A Minibinder for a Vibrio DUF2787 Domain-Containing Protein

A methionine projects from a helix of the target, a DUF2787 domain-containing protein from Vibrio, into the site considered here. A leucine and a tryptophan lie beside it, with acidic residues and a histidine-bearing loop nearby. A 63-residue minibinder meets this surface with its second and third helices and its C-terminal tail. All structures and binding effects described here are computed, and none has been measured in a laboratory.

Target sequence: MPTLNFTSTSLPVSKQCHQLLSEHCQTLLTLNSLEATSQRLTICFRDKSYSAESGGCHPVEIGLNITNKANVTIIYITDFAYVGNHYPELKRHIDFDFSHQLYFTVEAGWQRIQPSGVDDLYRMWEQSFIKHVQNGEYDEIKAVL

Starting binder sequence: MLSLEEGREIIKEFVEANKSKFSEGATVTEDELNRFASKIRSMDEIQIIAFLLALLAILSQYR

Predicted structure:
């Protein structure tokens, strides 16, 4: 399988994050032939015990576009959480949308990634995410075409 | 433009006011505080509020 090359992003996605995503992309591509010149791919990270009542690790969904030349573009990174006291619903909690250069939080809504300040916030989020992956907190990680 | 210390105080007051909403063990380190304070110095009031609310969302990732 070819080495996957991640295109640049407006936030500082780490090499460690790229390696993690590459492993899950390559596993899927090994099992399935990639016929199109480009293909959308979603990687979903789940803690199956996460609930509004018990808490846990928020689900994460990462949207990718992969070309037949092994170029990978991160389209978005979305974190979900249960919101609401009486009838909690799983909703978008944090979203880094690279296709529109926006980020989302439930409290502030959509904001522009530029100007700065968001890069350090992204680093803080990513550090926590990678730690959860490394500790096995996500007991289900699935890549879906 | 805010001084670095003014920026630090804005963030410290926000963190103290909202710490009951944080994930267990979530904290802002001294280095992070200085970086965040440096970033908000050039922001207008609306931008600072959006930044602080984003910080809250990240510090409450586990809920």
């Amino acid at each position: 399988m070819p080495t996957l090359n991640f295109t640049s992003t407006s936030l500082p996605v780490s090499k460690q994050c790229h390696q993690l995503l590459s492993e899950h992309c390559q596993t899927l591509l090994t099992l399935n032939s990639l016929e199109a010149t480009s293909q959308r791919l979603t990687i979903c990270f789940r803690d199956k015990s996460y609930s509004a009542e018990s808490g846990g690790c928020h689900p994460v969904e990462i949207g990718l576009n992969i070309t037949n030349k092994a170029n990978v573009t991160i389209i978005y990174i979305t974190d979900f959480a249960y919101v609401g006291n009486h009838y909690p619903e799983l909703k978008r909690h944090i979203d880094f949308d690279f296709s529109h250069q926006l980020y989302f939080t439930v409290e502030a809504g959509w904001q522009r990634i530029q100007p700065s300040g968001v890069d350090d916030l992204y680093r803080m989020w990513e550090q926590s995410f990678i730690k959860h992956v490394q500790n096995g907190e996500y007991d289900e990680i699935k890549a879906v075409l | 433009m805010l001084s670095l210390e003014e920026g630090r105080e804005i963030i410290k007051e926000f963190v103290e006011a909202n710490k009951s909403k944080f994930s267990e063990g979530a904290t802002v380190t001294e280095d992070e505080l200085n970086r965040f304070a440096s970033k908000i110095r050039s922001m207008d009031e609306i931008q600072i509020i959006a930044f602080l609310l984003a910080l809250l969302a990240i510090l409450s990732q586990y809920r």

Each mutant is made from, and compared with, the best design so far, called the reference. Initially this is the starting binder.

The first mutant, R35Y, replaces a helix 2 arginine that forms a salt bridge with target Asp120 and lies near the like charge of target Arg123. R35Y probably impairs binding severely. No reliable complex is predicted, so the cause is uncertain, but a bulky aromatic ring may suit this charged patch poorly.

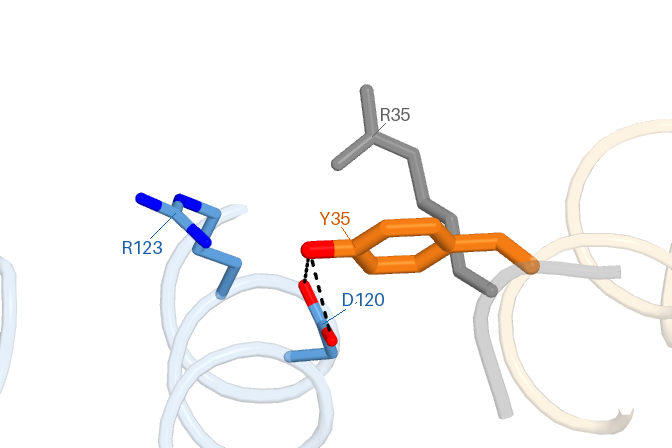
R35Y beside target Asp120 and Arg123, with the old side chain in gray, the new one in orange and target residues in blue. In every panel, a dashed line is a polar contact in that particular model; a bond that most other predictions lack is treated as absent in the text.

A57I enlarges a helix 3 alanine that rests on target Ile94 and Thr105. Its predicted effect on binding is unfavorable. The mutant cannot be placed with confidence, and one inference is that these target strands leave too little room for a branched side chain.

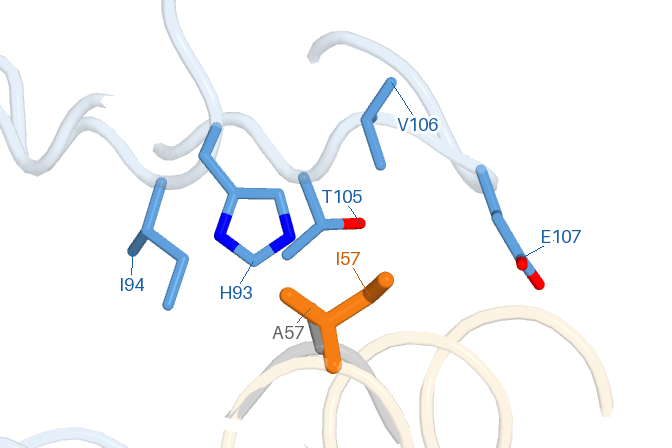
A57I with target His93, Ile94, Thr105, Val106 and Glu107.

F36Y adds a hydroxyl to a helix 2 ring lying against target Asp120, Leu121 and Met124. The binding outlook is likely negative. The model settles on no dependable arrangement, perhaps because the longer, more polar side chain fits badly against the leucine and methionine.

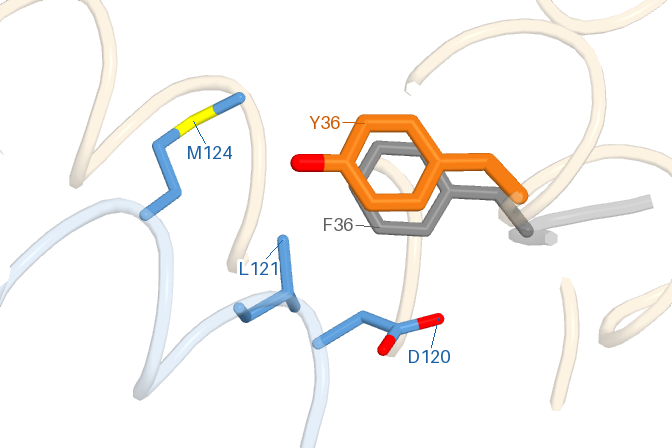
F36Y with target Asp120, Leu121 and Met124.

A54K/I58M/R63K changes helix 3 and the tail together. Binder Ala54 touches target Tyr103, Ile58 sits against target Leu121, Met124 and Trp125, and Arg63 makes a backbone hydrogen bond to target His58. In the prediction, the combination renders the binder far less potent than the reference, with no trustworthy bound structure. A lysine crowded into an alanine's space is a plausible cause, but the substitutions cannot be separated.

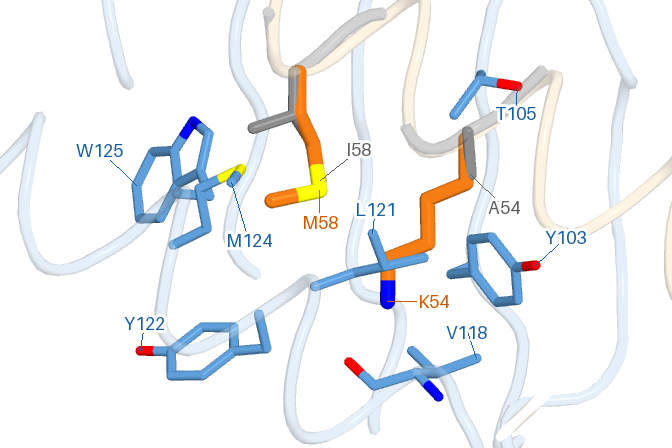
I58M and A54K laid onto the earlier design's pose, near target Tyr103, Leu121, Met124 and Trp125.

T27M alters a binder loop residue that only grazes target Met124. The mutant is expected to roughly equal the reference in binding, and it is not kept. Methionine makes the same marginal contact, which suggests that this position is too peripheral to matter much.

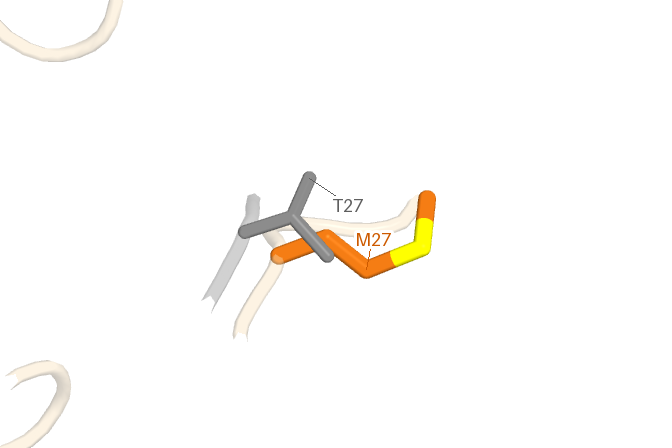
T27M, with no target residue close enough to be drawn.

I58V removes one carbon from the helix 3 side chain that meets target Leu121, Met124 and Trp125. Should the binder carry I58V, its predicted affinity rises, and this mutant becomes the reference. Valine still touches Met124 and Trp125. Elsewhere, binder Gln61 gains a backbone-to-backbone hydrogen bond with target His58, while binder Lys39 loses its salt bridge to target Asp120. The smaller residue may let the end of the helix settle closer to the target loop.

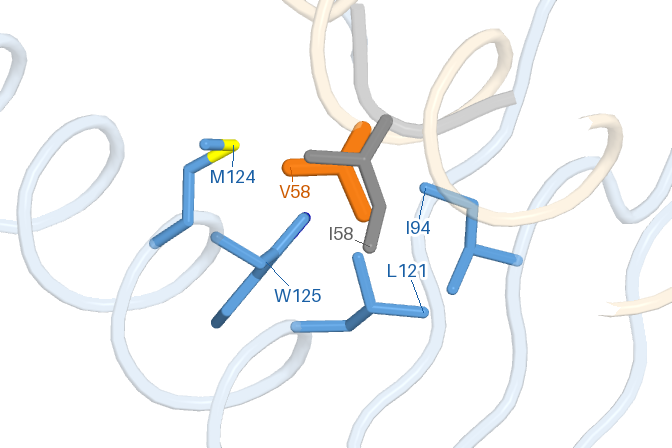
I58V with target Ile94, Leu121, Met124 and Trp125.

L53Y replaces a helix 3 leucine that leans on target Glu107. The calculation indicates that L53Y probably improves binding, so it is carried forward. Tyrosine keeps the same partner, while binder Lys39 regains its salt bridge and binder Ala54 gains contact with target Tyr103. A side chain with a polar group may be a better neighbor for glutamate than a purely hydrocarbon one.

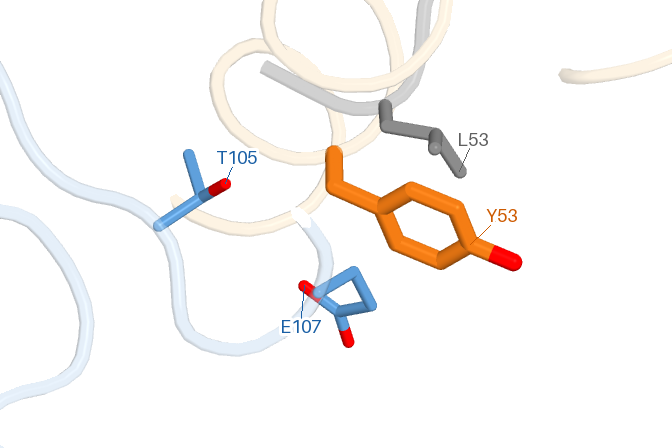
L53Y with target Thr105 and Glu107.

A50Q lengthens a helix 3 alanine that contacts target Tyr103 and Gln111. Evaluated for its effect on binding, it receives an unfavorable prediction. Glutamine gives up both partners and touches target Ala108 instead, as though it cannot fit where the methyl group sits.

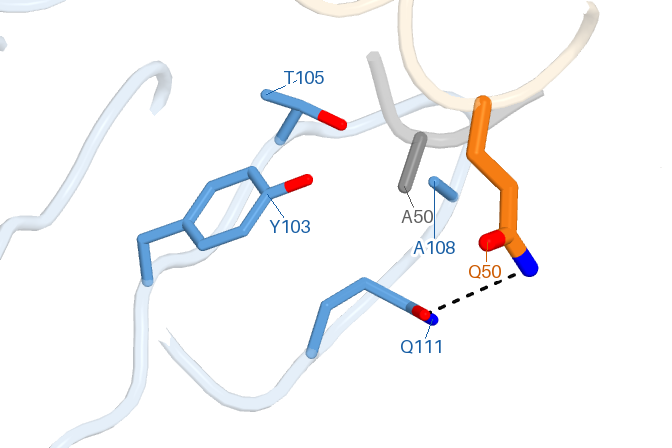
A50Q with target Tyr103, Thr105, Ala108 and Gln111.

Y62L changes a tail tyrosine that, in the current reference, lies against target Gly56, Cys57, His132 and Glu137 and hydrogen-bonds to that glutamate. The computed binding outlook is strongly negative, and no convincing complex emerges. Leucine has neither the flat ring nor the hydroxyl, which together appear to anchor the tail.

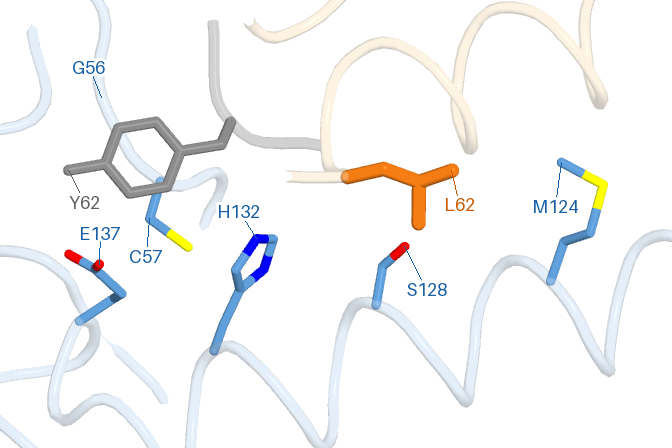
Y62L laid onto the earlier design's pose, near target Gly56, Cys57, His132 and Glu137.

F51V shortens a helix 3 phenylalanine that presses on target Leu121. By the prediction, it may render the binder much less potent than the reference. Valine only brushes target Tyr103 and Leu121. Binder Ala54 shifts from Tyr103 to Leu121, and binder Ser60 loses its backbone hydrogen bond to target His58. Removing the ring seems to disturb the seating of the whole helix.

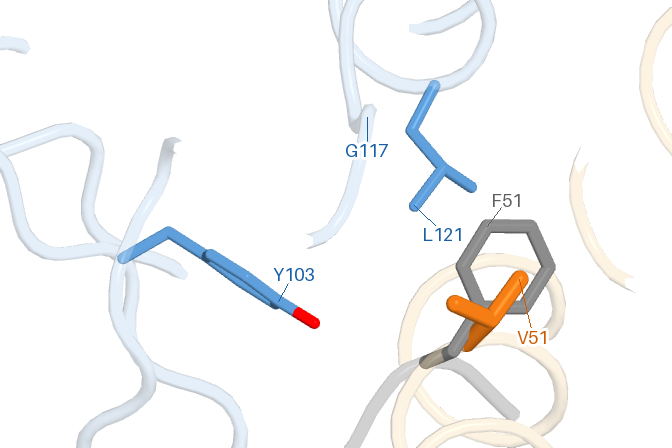
F51V with target Tyr103, Gly117 and Leu121.

Q47S/Q61L/R63V combines a helix 3 substitution with two in the tail. Binder Gln47 skims target Tyr103 and Gln111. Binder Gln61 pairs its backbone with target His58, lies against target Trp125 and hydrogen-bonds to that residue's backbone, while binder Arg63 makes backbone hydrogen bonds to target Gly56 and His58. The mutant is expected to fall short of the reference in binding. The backbone pairings survive and Leu61 still touches Trp125, but the bonds from position 61 to Trp125 and from position 63 to His58 disappear. Ser47 has no stable partner, and binder Ala54 leaves Tyr103. These losses may add up, although no single substitution can be blamed.

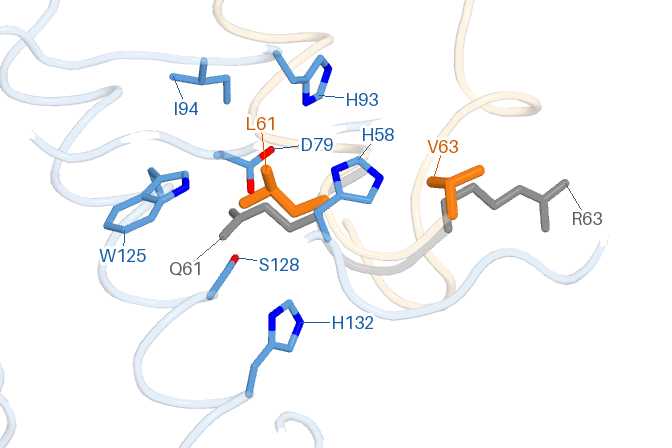
Q61L and R63V with target residues including His58, Asp79, Trp125 and His132.

F36L puts a smaller, aliphatic residue in place of the ring that touches target Asp120, Leu121 and Met124. With F36L, the modelled affinity rises, and the mutant becomes the reference. Leucine retains only Met124, and binder Ala50 and Ala54 lose contact with target Gln111 and Tyr103, respectively. The contacts do not explain the gain. Taken with F36Y, the result suggests that a nonpolar side chain of moderate size fits here most easily.

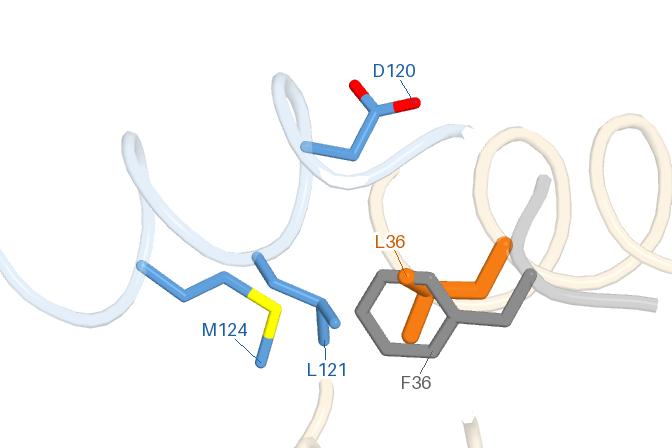
F36L with target Asp120, Leu121 and Met124.

Y62I returns to the tail tyrosine that spans target Gly56, Cys57, His132 and Glu137. The prediction is that Y62I probably impairs binding. Isoleucine keeps Cys57 and His132 but loses Gly56 and Glu137, including the hydrogen bond. New contacts from binder Val58 to target Leu121 and from binder Gln61 to target His58 apparently do not compensate. Both aliphatic replacements thus point to the value of tyrosine's reach and hydroxyl.

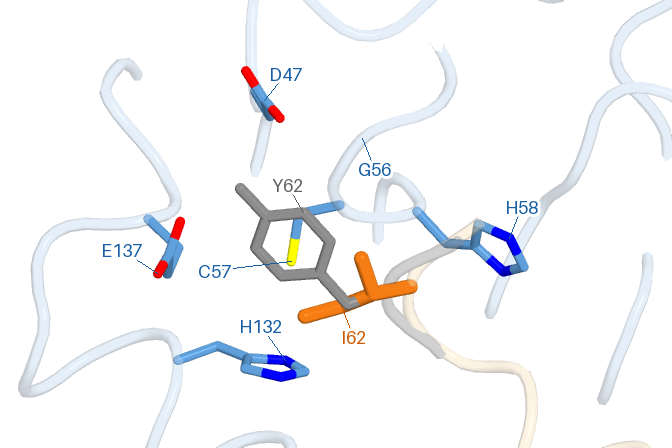
Y62I with target residues including Gly56, Cys57, His132 and Glu137.

F22I/R35N/Q61T alters separate regions of the binder. Phe22, in a loop, has no lasting target contact, Arg35 forms the salt bridge with target Asp120, and Gln61 engages target His58 and Trp125. The computed call on binding is favorable, and all three substitutions enter the reference. Ile22 remains out of contact, Asn35 scarcely reaches Asp120, and Thr61 keeps only the backbone pairing with His58. Binder Lys39 gains contact with target Ser116. The source of the benefit is unresolved, but this design evidently can do without the Arg35 salt bridge, so its loss alone is unlikely to explain R35Y.

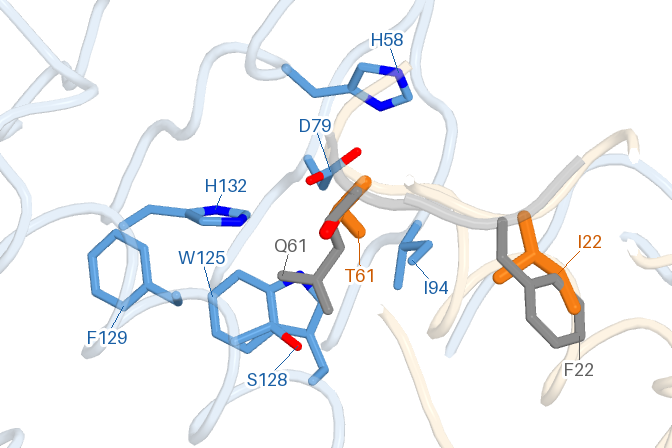
Q61T and F22I, shown with target residues including His58, Asp79, Trp125 and Ser128.

R63T replaces the terminal arginine, whose backbone pairs with that of target Gly56. It is predicted to leave the binder about as potent as the reference, and arginine stays. Threonine preserves the pairing and adds a hydrogen bond to target His58 without evident benefit. This position seems to contribute mainly through its backbone.

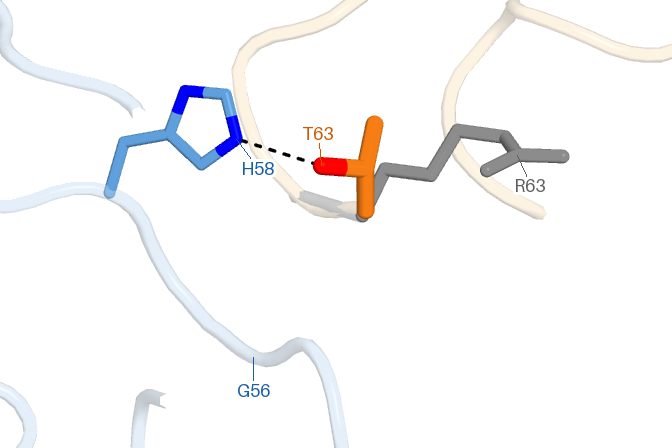
R63T with target Gly56 and His58.

E32S/L36T/T61H changes binder Glu32 and Leu36, which both rest on target Met124, and binder Thr61, which pairs with the backbone of target His58. Given these substitutions, the mutant is expected to fall far short of the reference in binding. Its placement on the target is uncertain. Shorter polar residues may uncover the methionine, or histidine may crowd the tail, and the combination does not distinguish these possibilities.

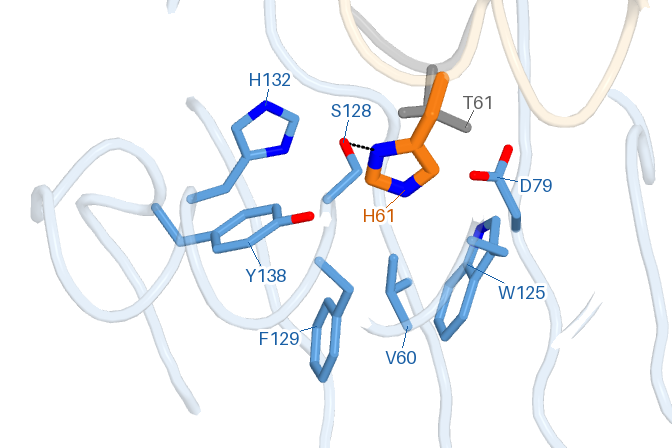
T61H with target residues including Asp79, Trp125, Phe129 and His132.

T61G removes the side chain from the tail residue that pairs with target His58. Should the binder carry T61G, its predicted affinity falls sharply. Glycine makes only glancing contact with target Gly56 and His58, and the backbone pairings at binder positions 61 and 63 both vanish, as does the contact of binder Lys39 with target Ser116. Glutamine, leucine and threonine all support the pairing with His58, so glycine's flexibility is the likely problem: even a backbone hydrogen bond can depend on a side chain to restrict the local conformation.

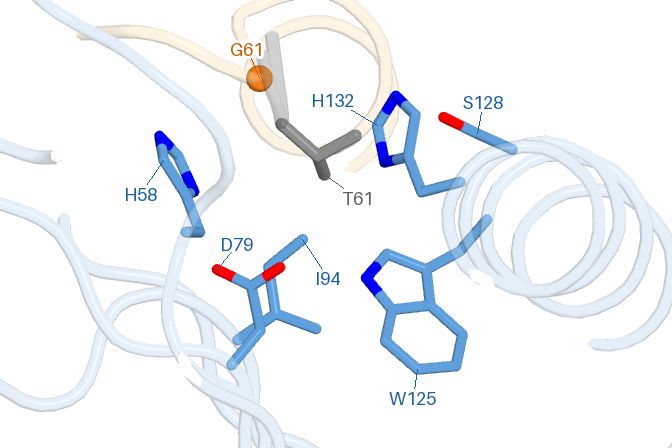
T61G with target residues including His58, Ile94, Trp125 and Ser128.

Y53N exchanges the helix 3 tyrosine beside target Glu107 for a small amide. The predicted binding outlook is roughly neutral, and tyrosine is retained. Asparagine maintains the contact, which suggests that the earlier advantage over leucine owes more to polarity than to the aromatic ring.

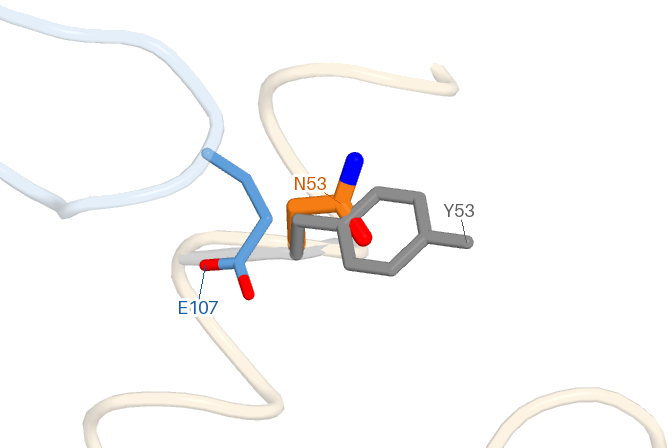
Y53N with target Glu107.

The best design of the series carries F22I/R35N/F36L/L53Y/I58V/Q61T. It is predicted to bind far better than the starting binder, and its interface is modelled with confidence.

Final binder sequence: MLSLEEGREIIKEFVEANKSKISEGATVTEDELNNLASKIRSMDEIQIIAFLYALLAVLSTYR

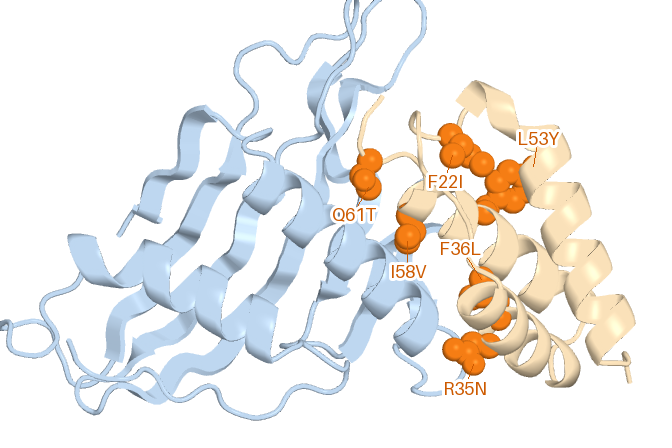
The whole final complex, with the target in pale blue, the binder in pale orange and the side chains that differ from the start as orange spheres.

The predictions favor a binder that covers target Leu121, Met124 and Trp125 with nonpolar side chains of well-matched size: a large phenylalanine at position 51, but leucine at 36 and valine at 58, supported by binder Leu55 and Glu32. Facing the target's strands, alanine is preferred at positions 50 and 57. Position 53, beside target Glu107, favors a side chain with a polar group, whether large or small.

In the tail, the predictions favor backbone hydrogen bonds from binder positions 60, 61 and 63 to target His58 and Gly56, with binder Tyr62 reaching target His132 and Glu137. Positions 27 and 63 tolerate some variation. The changes to avoid are glycine at 61, branched aliphatic residues at 62, a small side chain at 51, added bulk at 50 or 57, and tyrosine at 35 or 36.